# Fitting a nanobody to a bacterial DUF2591 protein

We begin with a nanobody that lays its three binding loops across the strands and neighboring loops of our target, a bacterial DUF2591 domain-containing protein.

Here is the target: MAQIEFTSPKFLPVLPEDCQVNPGAYGFELAWWLAQTLAKSGVVTSYPVGEDWGWLIEYHEGDAEFMIGCGSQSDPGEGDGDQPVAWSVFVRQVRSLKQRLQGRSAPAIAARLTTAIVMALRAEGIAVDVDELI

And here is the starting binder: QLQLVESGGGLVQPGGSLRLSCEASGFKSGIYAEGWYRQAPGKQRELVAYISSRGRTNYADSVKGRFTISRDNAKNTVYLQMNSLRPEDTAIYYCAKDLGGELDEEYAYWGKGTPVTVSS

This is the structural model for those sequences.
């Protein structure tokens, strides 16, 4: 599991707040940009899906499934205008009951996915803080 | 180092109240779900309540209307206000914190637990 933290004005909402499906749950622009950027490098994910906490894109490789969650800790309206917003991206494996009972995980895939995300962000000049939770 | 420290458990009469606290330390900012599980003797651990990073709450049906989860971000503390306590609420209560939008028992960080006993 990993969490990627950064501050950037790049992913601010491009539409008015009233367009948000879940008020204050920012991250669509980040998730959409990330999905496109990862696809250019051959990492094919789902389209973004809105959640009450942010935006989700999914990645599958073999029988391994991953959530890439994108969101902001800012309240609605905070960090808009000239201020950068604090963003969070998490990488989390989703396991079936069978996989959990077998103790199956895919740490090498999780690490490659995390590295791909970090490299995509750094290529945009964004400094990131990576926390590998275990 | 990551830590979750529970407090506020104890012995209380039926109909009474307790407030549990869980202070987190060492966690970076991020998308976390936080909450409480409980385990009675001989039973499986069950979710009691959680609060998402955006403040959405979720409760087990057995505690709805009696328990309230809340969070004080300035203190890195999550609370469980337990009112109208019943003997079946007797359990060890565990604080949990997990990366993502919901608690997952397998990936969560856990506190050591605080016992709650509801009896006459």
């Amino acid at each position: 599991m990993a969490q990627i933290e950064f501050t950037s004005p790049k992913f601010l909402p491009v539409l008015p707040e009233d367009c948000q499906v879940n008020p204050g749950a920012y991250g669509f622009e980040l998730a959409w940009w990330l999905a496109q950027t990862l696809a250019k490098s051959g990492v094919v994910t789902s389209y973004p899906v809105g959640e009450d906490w942010g935006w989700l894109i999914e990645y599958h490789e073999g029988d391994a499934e991953f959530m890439i969650g994108c969101g902001s800790q800012s309240d609605p309206g905070e960090g808009d205008g000239d201020q950068p917003v604090a963003w969070s991206v998490f990488v989390r494996q989703v396991r079936s009951l069978k996989q959990r009972l077998q103790g199956r995980s895919a740490p090498a895939i999780a690490a490659r996915l995390t590295t791909a995300i970090v490299m995509a962000l750094r290529a945009e000049g964004i400094a990131v803080d990576v926390d590998e939770l275990i | 180092q990551l830590q979750l420290v529970e407090s506020g458990g104890g012995l209380v009469q039926p109909g009474g109240s307790l407030r549990l606290s869980c202070e987190a330390s060492g966690f970076k900012s991020g998308i976390y779900a936080e909450g409480w599980y409980r385990q009675a003797p001989g039973k499986q651990r069950e979710l009691v309540a959680y609060i998402s990073s955006r403040g959405r709450t979720n409760y087990a049906d057995s505690v709805k209307g009696r328990f309230t989860i809340s969070r004080d971000n300035a203190k890195n503390t999550v609370y469980l206000q337990m009112n109208s306590l019943r003997p079946e609420d007797t359990a060890i209560y565990y604080c949990a914190k997990d990366l993502g939008g919901e608690l997952d028992e397998e990936y969560a960080y856990w506190g050591k637990g605080t016992p709650v006993t509801v009896s006459s």

All structures and binding changes here are computed, not measured in the lab. Numbering runs sequentially along each chain, without an antibody scheme.

In the middle, binder I31 rests against target W53, G71, S88 and F90, while binder L99 covers target Q3, F90 and L133. Around them, charges pair up. Binder K28 and R56 meet target D129 and D52, respectively. In CDR3, D98 and D104 pair with target R92, and E106 with target R95 and R100. Each new design builds on the best so far, which we call the incumbent.

## 1. G30Q

We first put glutamine at G30 in CDR1, whose backbone hydrogen bonds to target Q73. Judged against the incumbent, G30Q confers diminished predicted binding. The model cannot place this binder reliably, so we have no new contacts to read. Perhaps the loop needs glycine's flexibility.

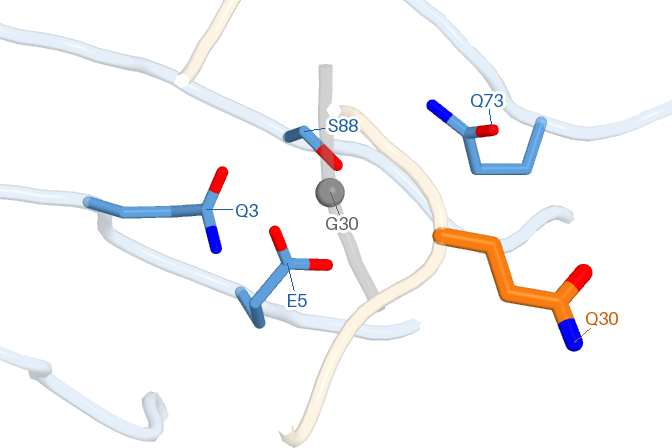
G30Q is overlaid on the earlier pose, with the old residue gray, the new one orange, and target Q3, E5, Q73 and S88 blue. Dashes in these pictures mark polar contacts in a single prediction; a bond that most other predictions lack is treated as absent in the text.

## 2. G101W

Now we move to CDR3, where G101 just grazes target W53 and F90. If G101W is made, binding is expected to be poorer. No dependable arrangement emerges. Tryptophan could in principle stack on those rings, but there may be too little room.

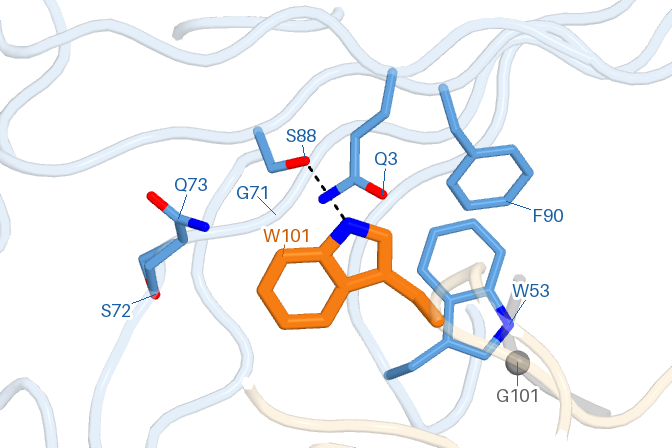
G101W appears with target residues including W53, Q73 and F90.

## 3. G100F/E106D

This design enlarges binder G100, which brushes target F90 and R92, and shortens binder E106, the partner of target R95 and R100. Per the model, G100F/E106D probably impairs recognition of the target. The geometry becomes uncertain. The ring might crowd the loop, or the shorter acid might miss its partners; this design alone cannot tell us.

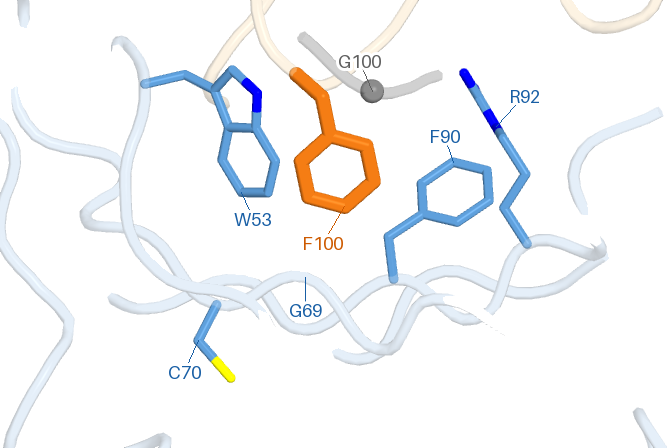
G100F is shown with target W53, G69, C70, F90 and R92.

## 4. L99I/G100Q

Binder L99 sits against target Q3, F90 and L133 and makes a backbone hydrogen bond to target R92, while binder G100 makes little contact. We evaluate L99I/G100Q for binding, and the computed call is unfavorable. The complex is too uncertain to inspect. Isoleucine branches closer to the backbone and glutamine adds bulk, so either could distort the loop.

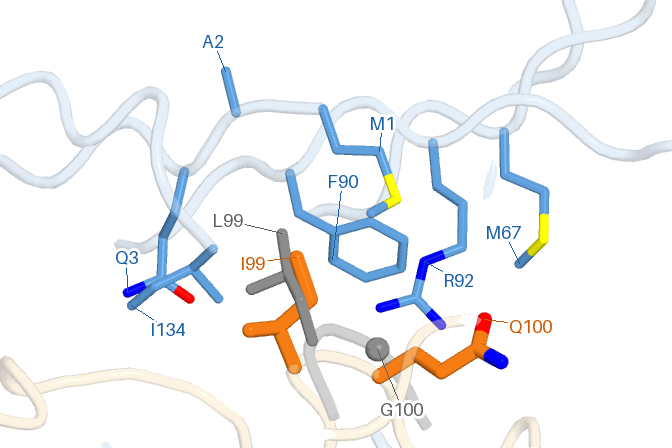
L99I/G100Q appears with target residues including Q3, F90 and R92.

## 5. R56K

Over in CDR2, R56 lies against target D52 and forms a salt bridge with it. The R56K substitution is predicted to spare affinity. Lysine still touches that aspartate, although the bridge is gone, so a nearby positive charge may be enough. With no clear gain, we keep arginine.

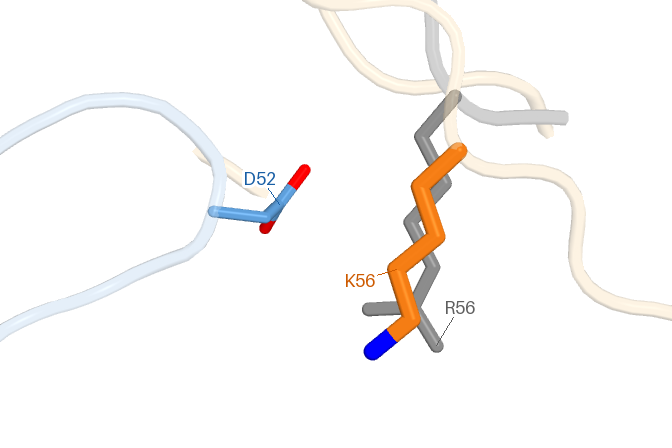
R56K is shown beside target D52.

## 6. S53Y

In the same loop, binder S53 only skims target W53. With S53Y, the modelled complex stays about as strong as before. The tyrosine leans on that tryptophan and hydrogen bonds to the backbone of target S72. Notice that added contacts need not improve a design; the cost of ordering and desolvating the side chain may offset them. Serine stays.

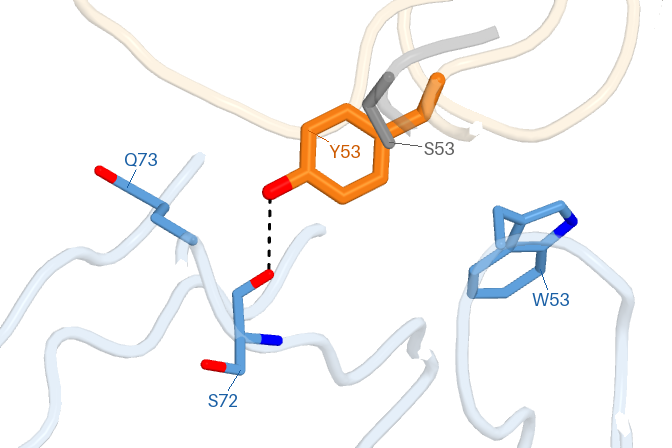
S53Y appears with target W53, S72 and Q73.

## 7. G101E

We return to binder G101, at the fringe of target W53 and F90, this time with an acid. Judged against the incumbent, G101E confers greatly diminished predicted binding. The binder finds no convincing placement. Repulsion from nearby target D52 may compound the cost of losing glycine.

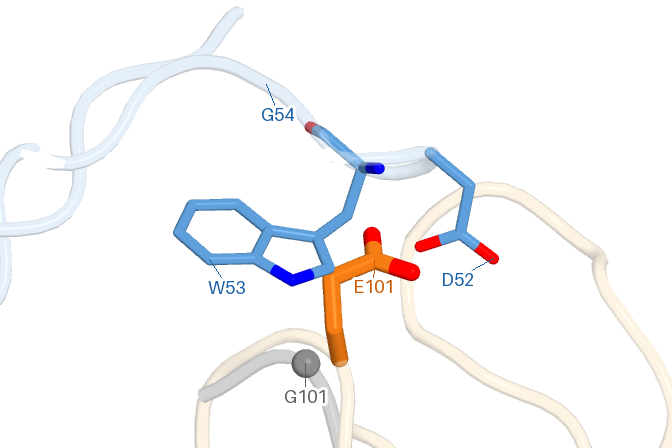
G101E is overlaid on the earlier pose with target D52, W53 and G54.

## 8. G101N

What about neutral asparagine at that same glycine, beside target W53 and F90? If G101N is made, modelled binding is likely to be poorer. Again, we get no trustworthy contacts. Aromatic, acidic and polar replacements all lose ground, which suggests that glycine's size or backbone freedom is what matters.

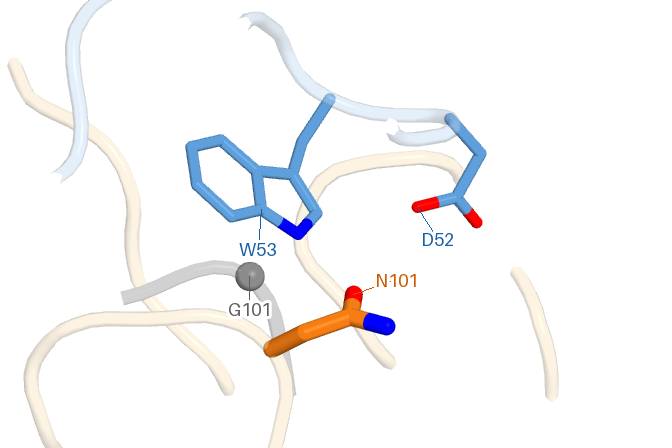
G101N is shown near target D52 and W53.

## 9. K28R/I31F

Here we change two CDR1 residues. K28 pairs with target D129 and touches target D131, while I31 nestles among target W53, G71, S88 and F90. Per the model, K28R/I31F probably impairs recognition. The docking is unresolved. Arginine preserves the charge and phenylalanine could overfill its site, but we cannot assign the loss to either.

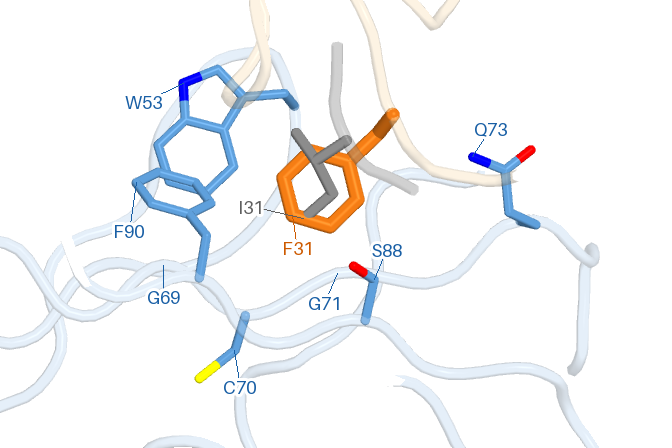
I31F appears among target residues including W53, G71, S88 and F90.

## 10. I31R

Now binder I31 changes alone. Besides filling that patch, it makes a backbone hydrogen bond to target Q3. When I31R is evaluated for binding, the prediction is unfavorable. No reliable complex results, plausibly because a long, charged side chain suits this site less than a compact hydrophobic one.

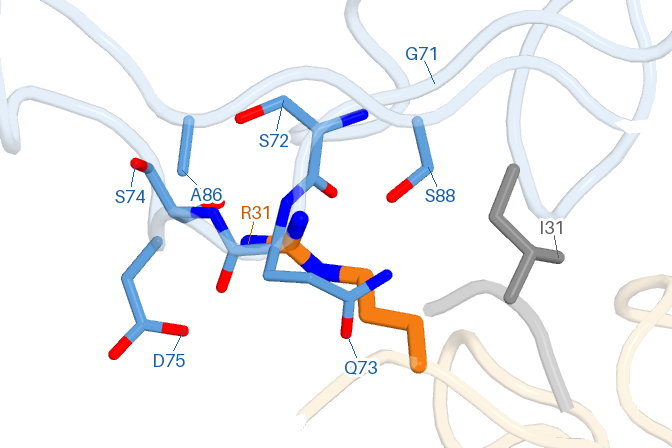
I31R is overlaid on the earlier pose with target residues including G71, Q73, D75 and S88.

## 11. G100F

This design isolates phenylalanine at binder G100, in light contact with target F90 and R92. The G100F substitution compromises predicted affinity. Its placement is uncertain, and crowding is a reasonable guess. So G100F could account for the loss in design 3, though the effect of E106D remains unknown.

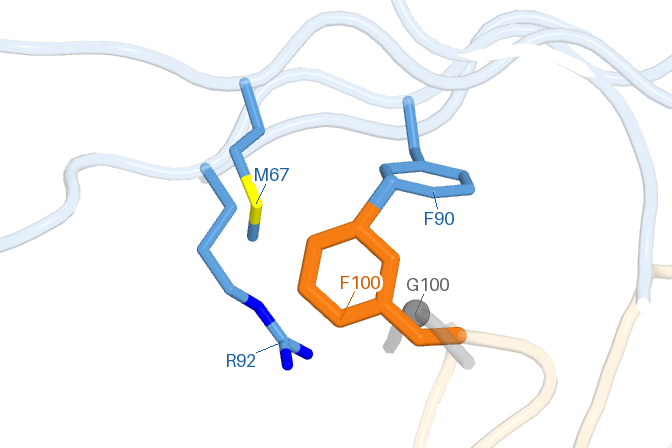
G100F is shown with target M67, F90 and R92.

## 12. R54E/D104K

Next come two charge reversals. Binder R54 hydrogen bonds to the target backbone at G24, S72 and S74 and touches target W53; binder D104 pairs with target R92. Owing to R54E/D104K, the modelled complex weakens. We cannot trust its geometry, but glutamate cannot donate arginine's hydrogen bonds, and lysine would face a positive patch. Either could be responsible.

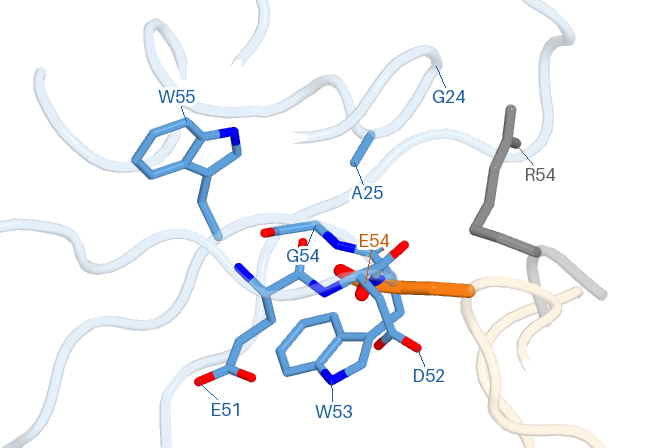
R54E is overlaid on the earlier pose with target residues including G24, E51, D52 and W53.

## 13. Y50R

Binder Y50, in CDR2, has no consistent contact with the target. Judged against the incumbent, Y50R confers improved predicted binding. Arginine has no consistent partner there either, so contacts do not explain the gain. Loop support or longer-range electrostatics might contribute. We carry Y50R forward.

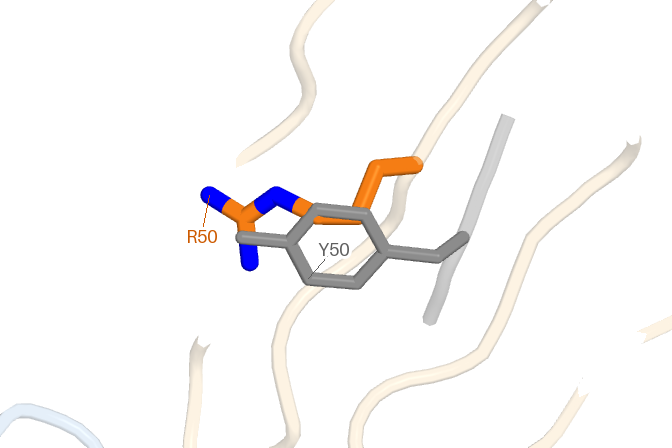
Y50R is shown with no target residue close enough to draw.

## 14. G100I

In our new incumbent, binder G100 lightly touches target W53 and F90. If G100I is made, binding is expected to be much poorer. The model offers no settled complex. Every design replacing this glycine has lost ground, suggesting a tight turn that may tolerate a beta-branched residue especially poorly.

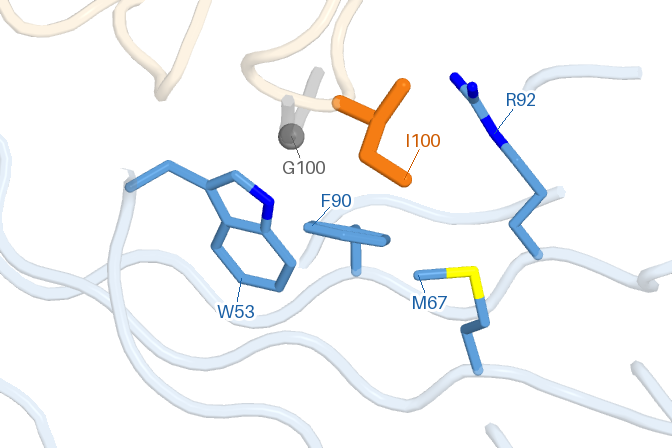
G100I appears with target W53, M67, F90 and R92.

## 15. D98W

Binder D98 forms a salt bridge with target R92, and we replace it with tryptophan. Per the model, D98W probably enhances recognition. The ring itself hardly meets that arginine, and the new contacts arise elsewhere. Binder S29 touches target Q73, binder E102 gains a backbone hydrogen bond to target R92, and binder D104 pairs with target R95. The loops may be settling into a better fit. D98W joins the incumbent.

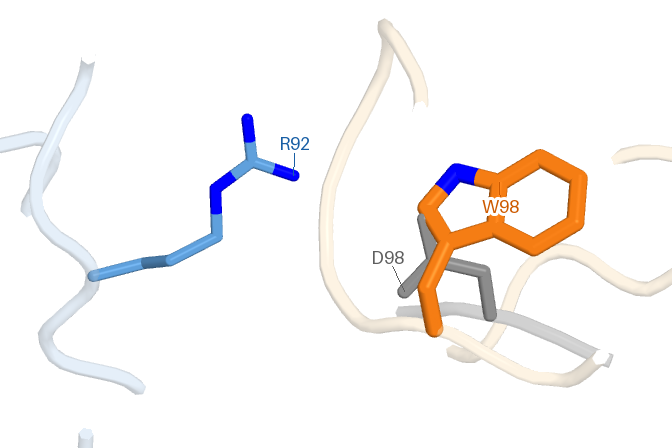
D98W is shown beside target R92.

## 16. S29K/Y107F

Binder S29 makes a backbone hydrogen bond to target Q3 and touches target Q73. Binder Y107 lies against target M1, R92, Q93 and R95, hydrogen bonding to that glutamine. We evaluate S29K/Y107F for binding, and the computed call is favorable.

Binder K29 trades the bond to target Q3 for one to the backbone of target Q73. Binder F107 still rests on target M1, Q93 and R95, without the hydrogen bond. Binder K28 also picks up target E5, and binder I31 regains target S88. Lysine's reach may help, and the hydroxyl may be dispensable, but we cannot separate the effects. We keep both substitutions.

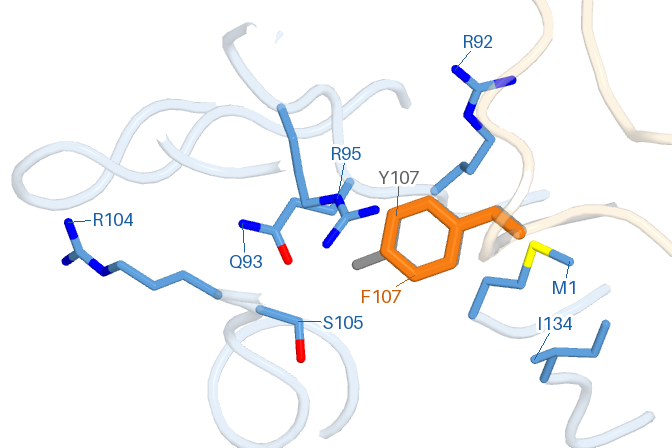
Y107F appears with target residues including M1, R92, Q93 and R95.

## What this target wants

Our best design carries S29K/Y50R/D98W/Y107F: QLQLVESGGGLVQPGGSLRLSCEASGFKKGIYAEGWYRQAPGKQRELVARISSRGRTNYADSVKGRFTISRDNAKNTVYLQMNSLRPEDTAIYYCAKWLGGELDEEFAYWGKGTPVTVSS

Its predicted binding is far better than that of the starting design, although confidence in the interface is only moderate.

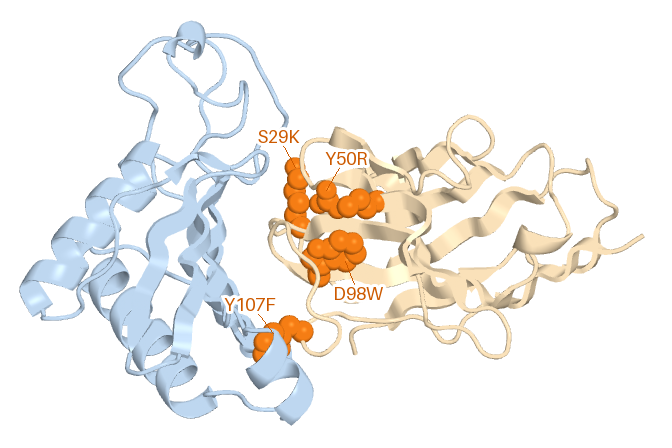
The final complex shows the target in pale blue and the binder in pale orange, with substituted side chains as orange spheres.

The predictions favor an aliphatic center, with binder I31 and L99 against the target surface around W53, F90 and L133. Around it, they favor positive side chains in CDR1 and CDR2: K28 at target D129, K29 at target Q73, R54 at the backbone of target G24, and arginine or lysine at 56 beside target D52. In CDR3, acidic D104 and E106 meet the target's R95/R100 patch, while aromatic F107 and Y109 cover target M1 and I134, respectively. Binder R50 and W98 are favored too, apparently indirectly.

The predictions discourage replacing binder glycines 30, 100 and 101, putting arginine at 31, or reversing the charges at 54 and 104 together. So they favor a binder that matches the target's charges, keeps its hydrophobic center compact, and leaves its loops room to turn.